Binder mutations against a Ferroplasma HotDog domain

The target was a HotDog ACOT-type domain-containing protein from Ferroplasma. Its binding site comprised an exposed β-strand, a helix near the C-terminus and the surrounding loops. The structures and binding outcomes described here were computed, and none was tested by experiment.

The target sequence was: MGKKVSESEVRSEIIVLPEDTNMFGDLYGGRLVEWMDNIGSITAFKHSRKKVVTGSIDSLFFLSPIKLGYIVHLHSMVTYTTKSTMEIEIDVSSENVITGNKNVTTRAFFTYVALDESGHASEIPEIIPESDEEKKRLEDAKNRSEYRLQALSNLRKNLN

The 63-residue minibinder began as: QRLRETIFLLSPRFIEALKESGDLEYAEELEEARRLGLENGVSPSPSPNDPDAVVLRYTEEVN

Modelled complex:
């Protein structure tokens, strides 16, 4: 049986602390990726109820640093599933706590595979989109899977 | 200026699971990319879920 997108959706807010930043007060990119993988893994677990392994990260970077003391908003949802894999979109925005201004900083797509207790691929529920927005995300995700294959092909050529 | 980056975590576990699930074309592409990465001296590095992953990055500008 399938699961609705909303059943595994996760939202989180994190304040950027000094230990999260470089000497200029900018959030480390690696720390942000860690936060995204954590919330994405939670969504993947809620959908599959299985151990998951991350296979790829595909992201659009908005070249704006996130500053110390800002609120980082993360929103995680399943966009597309195959028999044993899922793509999870993670939307990241930052909020200036003084002005209230919010900026979309990053949108990332994590691909996970579900594994059973023996470490073999495990079948997962089909994703059921309900809203027009969720249906569009599913269609866009199909295009991204084709892009990843092409990007991988291009990357292989560059290694030669 | 925006950058699109795709990070491939070429883990043996992920690749094998894809083969088991029948996603053979993608699994074969990942496996070949892993072989080429190793041949070109890319050392395995930890990924969030796999210490044996070979991590390759593909970046392009999008406007």
């Amino acid at each position: 049986m399938g699961k609705k997108v909303s059943e595994s959706e996760v939202r989180s807010e994190i304040i950027v602390l000094p230990e999260d930043t470089n000497m200029f007060g900018d959030l480390y990119g690696g720390r942000l990726v860690e936060w995204m993988d954590n919330i994405g893994s939670i969504t993947a677990f809620k959908h599959s109820r299985k151990k998951v392994v991350t296979g790829s990260i595909d992201s659009l970077f908005f070249l704006s640093p996130i500053k110390l003391g800002y609120i980082v908003h993360l929103h995680s949802m399943v966009t597309y599933t195959t028999k044993s894999t899922m793509e999870i979109e993670i939307d990241v925005s930052s909020e200036n706590v003084i002005t209230g201004n919010k900026n979309v900083t990053t949108r990332a797509f994590f691909t996970y595979v579900a594994l059973d207790e023996s470490g073999h691929a495990s079948e997962i529920p089909e994703i059921i989109p309900e809203s027009d927005e969720e249906k569009k995300r599913l269609e866009d995700a199909k295009n991204r899977s084709e892009y990843r294959l092409q990007a991988l092909s291009n990357l292989r050529k560059n290694l030669n | 200026q925006r950058l699109r980056e795709t990070i491939f975590l070429l883990s043996p576990r992920f690749i094998e699971a894809l083969k088991e699930s029948g996603d053979l074309e993608y699994a074969e592409e990942l496996e070949e990319a892993r072989r080429l990465g190793l041949e070109n001296g890319v050392s395995p590095s930890p990924s969030p879920n796999d210490p044996d992953a070979v991590v390759l990055r593909y970046t392009e500008e999008v406007n």

The binder's first strand paired with the target strand through backbone hydrogen bonds to Gly55, Ile57 and Ser59. Its first helix lay against target Val113 and the loop around His120, while its second met the target helix around Leu152 and Arg156. Each round mutated the parent sequence, meaning the best binder so far.

The first round changed Leu3 to Val and Thr6 to Asp, both in the first strand, and predicted affinity came out behind the parent's. Val3, like Leu3, only grazed the target. Asp6 gained a hydrogen bond to the backbone of target Ser59, but placed a negative charge beside target Asp58, where threonine had been neutral. Repulsion was a plausible cause, although the mutations were not separated.

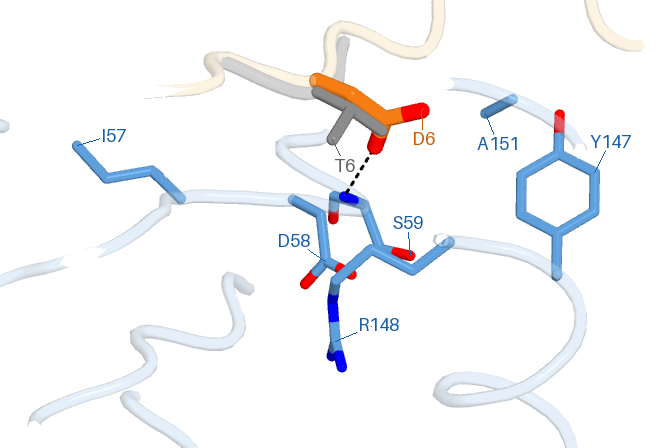
Thr6 to Asp near target Asp58, Ser59 and Tyr147, with the old side chain gray, the new one orange and target residues blue. Dashes in these pictures mark polar contacts in a single prediction; the description keeps to bonds found in a majority of the models.

Mutating Glu5 to Lys in the same strand was thought to leave the binder just as able to bind. The backbone hydrogen bond to target Ser59 survived the charge reversal, as expected of a bond that does not involve the side chain.

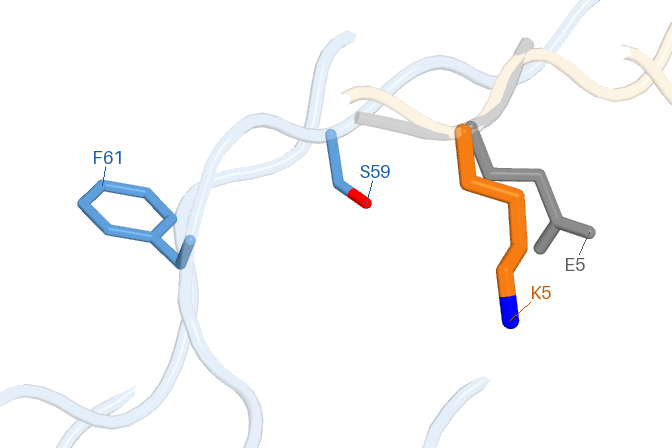
Glu5 to Lys beside target Ser59 and Phe61.

With Glu20 changed to Asp in the first helix, the model suggested that affinity stayed where it was. The shorter acid still hydrogen-bonded to target His120, and traded a bond to the backbone of target Ala121 for packing against that residue.

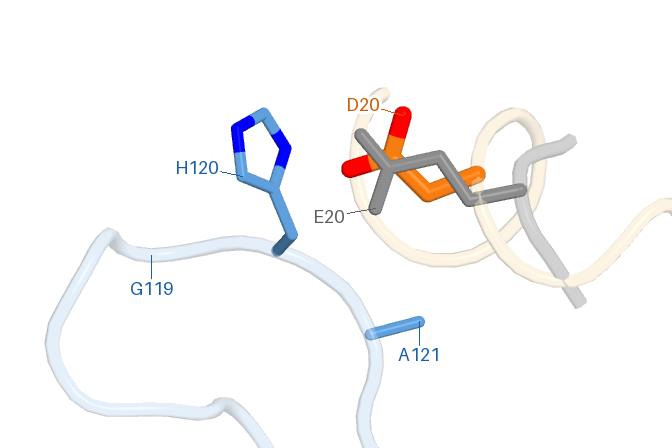
Glu20 to Asp beside target Gly119, His120 and Ala121.

Round four combined Leu9 to Phe in the first strand with Ser21 to Met in the first helix, and predicted affinity came out ahead. Phe9 kept leucine's backbone bond and its packing on target Thr54 and Gly55, while its broader ring also reached Ser56 and Ile57. Met21 rested against target Lys83, Ser84 and Ala121, which serine had hardly reached. Either could have helped by burying more surface, and this variant became the parent sequence.

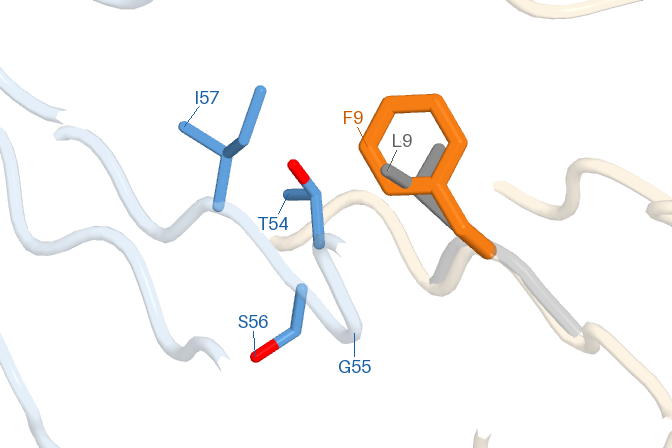
Leu9 to Phe along target Thr54, Gly55, Ser56 and Ile57.

Changing Tyr26 to Phe in the second helix and Asn49 to Val in a loop was predicted to leave the binder less able to bind. Phe26 retained contact with target Leu152 but lost Leu149. Val49 could not reproduce asparagine's hydrogen bond to target Thr54 and only brushed Val53. Either loss might have explained the decline.

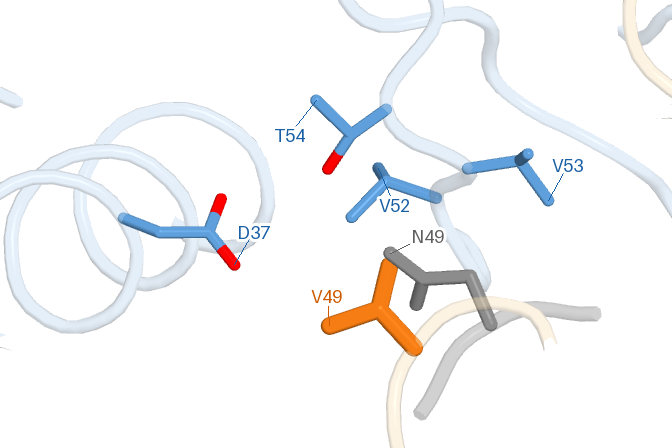
Asn49 to Val near target Asp37, Val52, Val53 and Thr54.

For Glu29 to Tyr in the second helix with Arg57 to Ile in the second strand, the model suggested far lower affinity. Glu29 had lain against target Leu149 and Leu152 and formed a salt bridge with Arg156, whereas binder Arg57 had made little contact. The variant could not be placed reliably, so the cause remained uncertain.

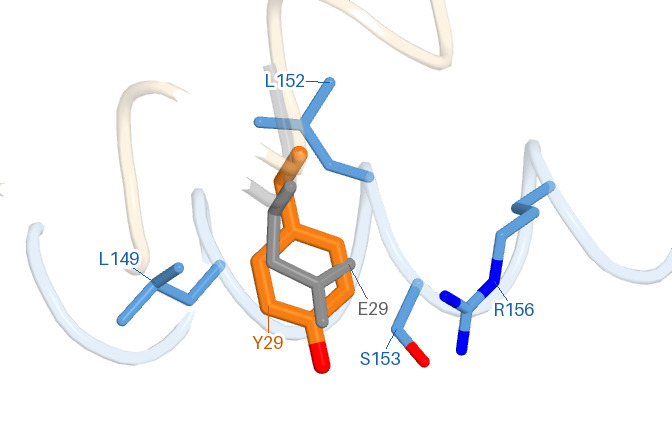
Glu29 to Tyr, shown with target Leu149, Leu152, Ser153 and Arg156.

The Arg2 to Tyr variant came out even with the parent in predicted affinity. At this end of the first strand, arginine had only skimmed the target, and tyrosine settled against target Leu60 and Phe62. Losses elsewhere, including the salt bridge from binder Arg4 to target Asp58, may have offset that gain.

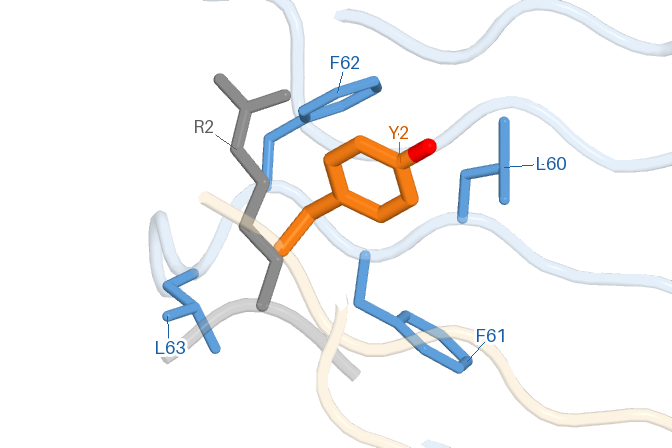
Arg2 to Tyr beside target Leu60, Phe61, Phe62 and Leu63.

Glu29 to Met, together with Val62 to Phe in the second strand, was expected to leave binding about as strong. Met29 gave up the salt bridge but kept both target leucines and added Ser153, while binder Phe62 made a new contact with target Leu60. Loss of the bridge alone therefore seemed unlikely to explain round six.

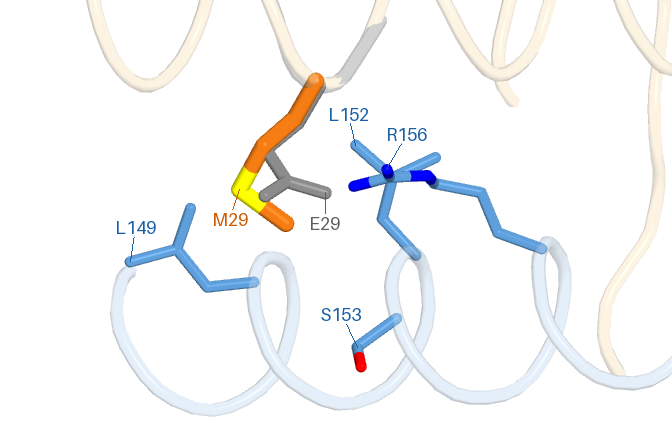
Glu29 to Met beside target Leu149, Leu152, Ser153 and Arg156.

Round nine paired Glu20 to Asp with Glu32 to Asp in the second helix, and modelled affinity remained where it was. Asp20 stayed against target His120 without hydrogen-bonding to it. Asp32 formed a salt bridge with target Arg156 while binder Glu29 lost its own, so one acid apparently stood in for another.

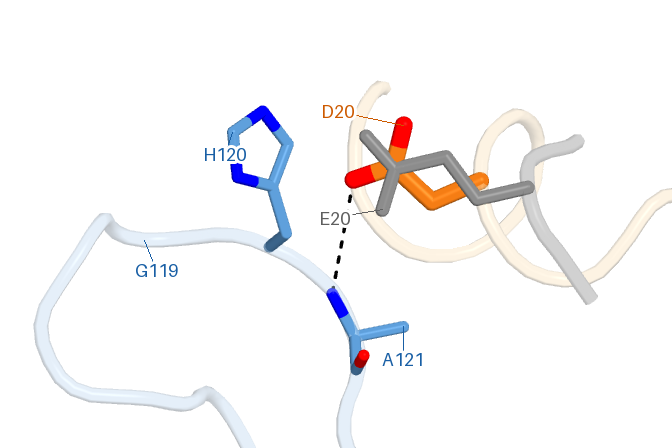
Glu20 to Asp near target Gly119, His120 and Ala121.

Replacing Ser11 with Trp, in the loop after the first strand, put predicted affinity far behind the parent's. Serine had made only slight contact with target Val53, and the variant had no dependable binding pose. The bulky indole may have crowded the interface or disturbed the loop.

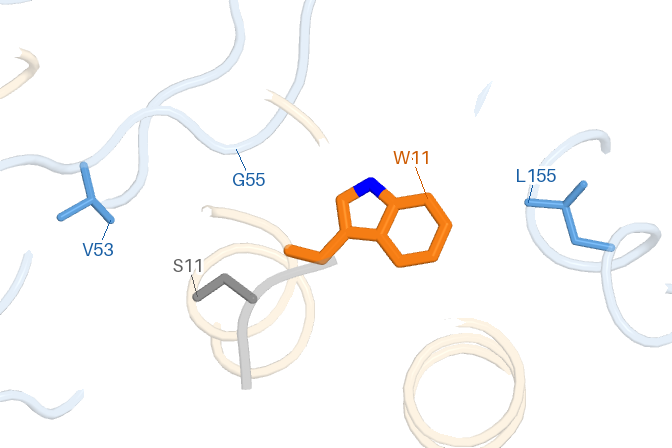
Ser11 to Trp, shown with target Val53, Gly55 and Leu155.

Phe8 to Leu in the first strand, with Phe14 to Trp in the first helix, was predicted to leave the binder much less able to bind. Phe8 had packed against Ala151, Leu152 and Leu155 of the target helix, and leucine made only glancing contacts. Trp14 kept target Gly55 and Val113 and added Ser56, while binder Arg4 lost its salt bridge. Too little bulk at position 8 and too much at 14 were both possible explanations.

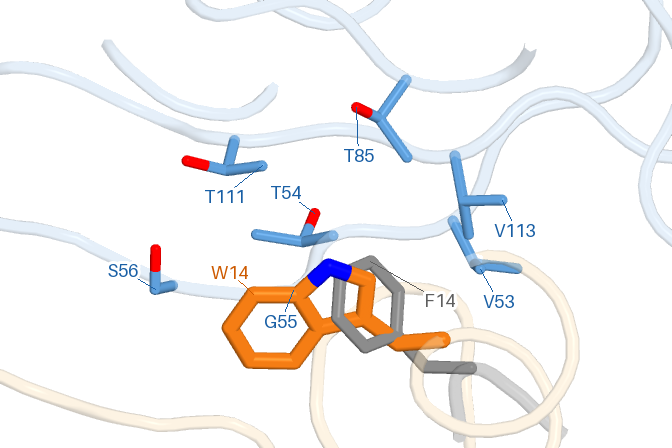
Phe14 to Trp near target Gly55, Ser56 and Val113.

When Met21 was returned to Ser, the model suggested unchanged affinity, even though packing against target Lys83, Ser84 and Ala121 largely disappeared. This variant differed from the starting design only by Phe9, which therefore probably accounted for the gain in round four.

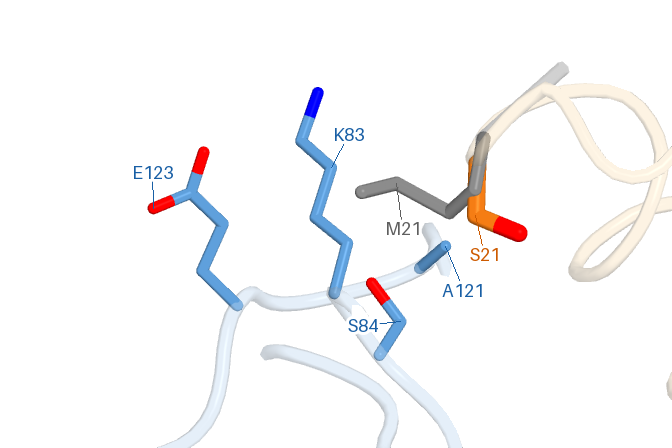
Met21 to Ser near target Lys83, Ser84, Ala121 and Glu123.

Combining Met21 to Ser with Pro44 to Asp also came out even in predicted affinity. Ser21 again made only light contact, and neither residue at loop position 44 engaged the target consistently. The parent sequence retained Met21.

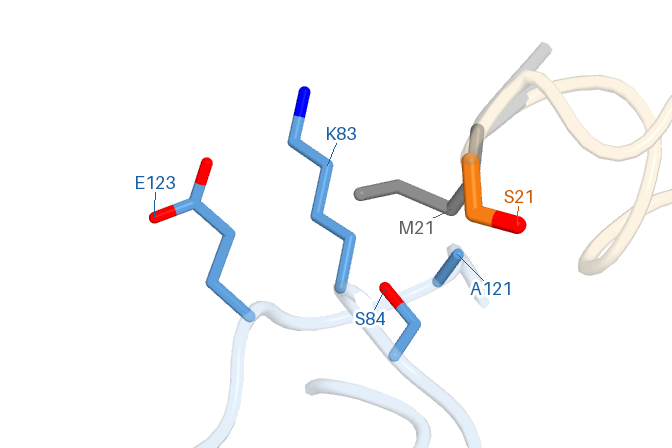
Met21 to Ser, shown with target Lys83, Ser84, Ala121 and Glu123.

Mutating Thr6 to Ile was thought to leave the binder better able to bind. Threonine had packed only on target Asp58, whereas isoleucine also reached Tyr147 and Arg148 in the target helix. It kept the β-branching that suits a strand and probably buried more nonpolar surface, without the charge that aspartate had brought in round one. Ile6 was carried forward.

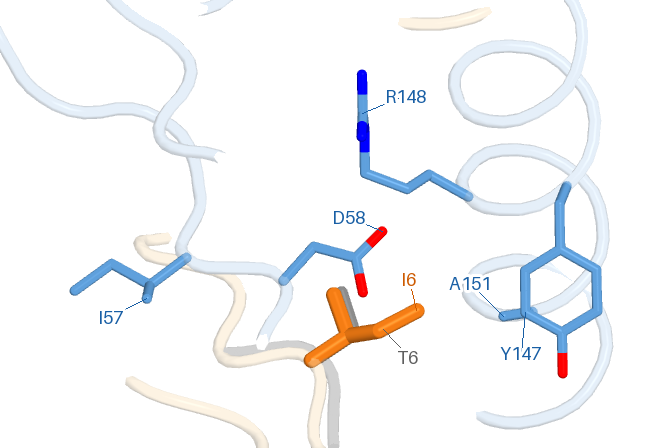
Thr6 to Ile among target Asp58, Tyr147 and Arg148.

For Phe8 to Tyr with Phe14 to Leu, the model suggested higher affinity. The binder shifted on the target, and Tyr8 kept target Leu152 while exchanging Arg148 and Leu155 for Ser56. Leu14 kept target Val113 and traded Gly55 for Val53. Binder Leu18 also reached target Val113, and binder Asp23 hydrogen-bonded to target Thr82. Keeping a ring at position 8 while shrinking position 14, the opposite of round eleven, may have allowed a better fit, though neither mutation was tested alone. Both entered the parent sequence.

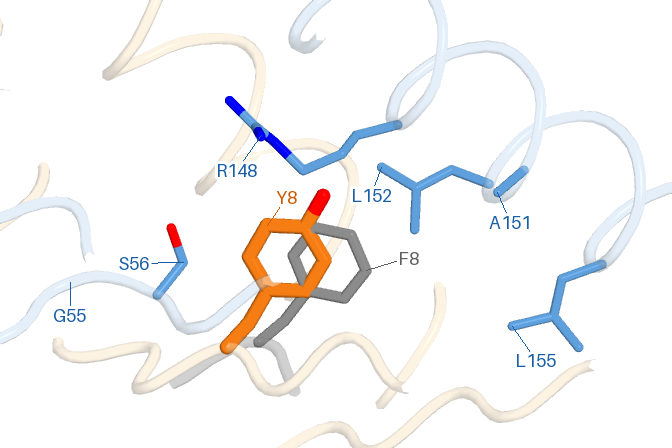
Phe8 to Tyr near target Ser56, Arg148, Leu152 and Leu155.

Ser11 to Arg, with Arg35 to Glu in the second helix, came out far behind in predicted affinity. Ser11 had no stable target contact, and Arg35 had lain near the like charge of target Arg156, which glutamate might in principle have complemented. The modelled pose was too uncertain to interpret. As tryptophan alone had fared similarly, a large residue at position 11 was the likelier, but unproven, cause.

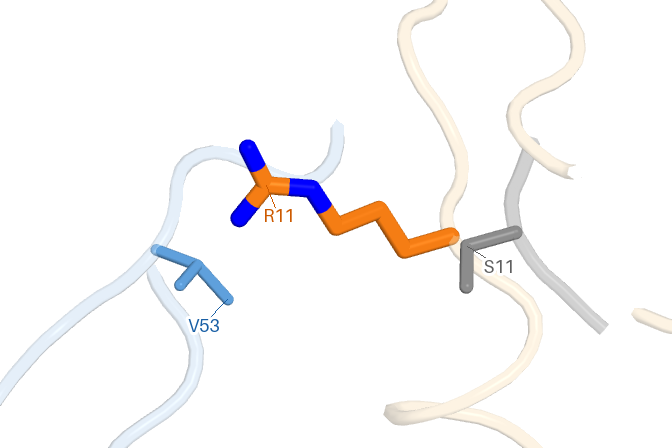
Ser11 to Arg near target Val53, with the variant laid onto the parent's pose.

Changing Thr59 to Ile in the second strand was predicted to leave the binder far less able to bind. Neither residue held a target contact, yet the binder shifted, separating its Tyr8 from target Ser56 and its Asp23 from target Thr82 and Lys83. The contacts did not explain why this position mattered.

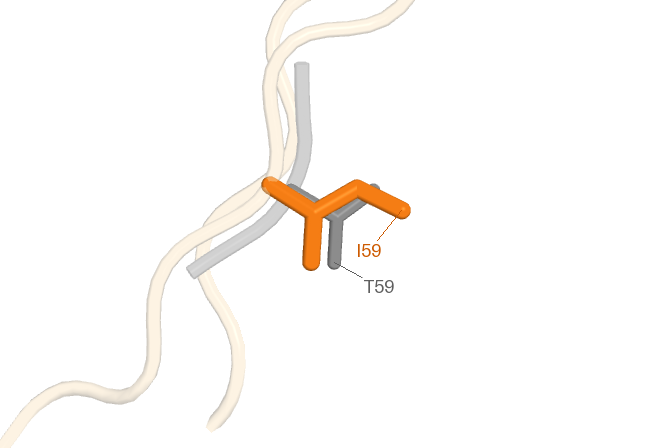
Thr59 to Ile, with no target residue close enough to be drawn.

The best design overall came from round fifteen and carried Ile6, Tyr8, Phe9, Leu14 and Met21. It had a confidently modelled interface and was predicted to bind far better than the starting design.

Its sequence was: QRLREIIYFLSPRLIEALKEMGDLEYAEELEEARRLGLENGVSPSPSPNDPDAVVLRYTEEVN

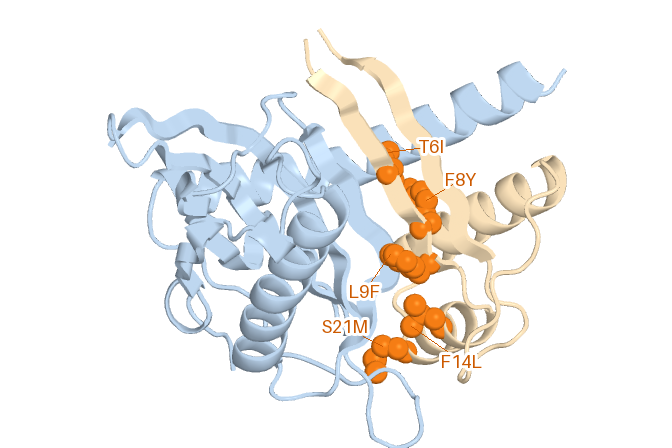
The final complex, with the target pale blue, the binder pale orange and side chains that differ from the start as orange spheres.

The predictions favored a binder that paired its first strand with target Gly55 to Phe61 and packed closely on either side. The clearest preferences were for Ile6, hydrophobic and uncharged beside target Asp58, and Phe9, covering target Thr54 to Ile57. An aromatic residue at position 8 against target Leu152 was favored together with leucine at 14 against target Val53 and Val113. In the final pose, binder Asp23 and Tyr26 hydrogen-bonded to the target's Thr82 loop and Ser56, respectively, and binder Glu29 and Glu32 paired with target Arg148 and Arg156. Binder positions 2, 5, 20 and 21 tolerated the alternatives tried.

The predictions argued against tryptophan at position 11 and isoleucine at 59, favoring the original serine and threonine. With less certainty, since they came in pairs, they also argued against Asp6 with Val3, Leu8 with Trp14, Phe26 with Val49, Tyr29 with Ile57, and Arg11 with Glu35 in the binder.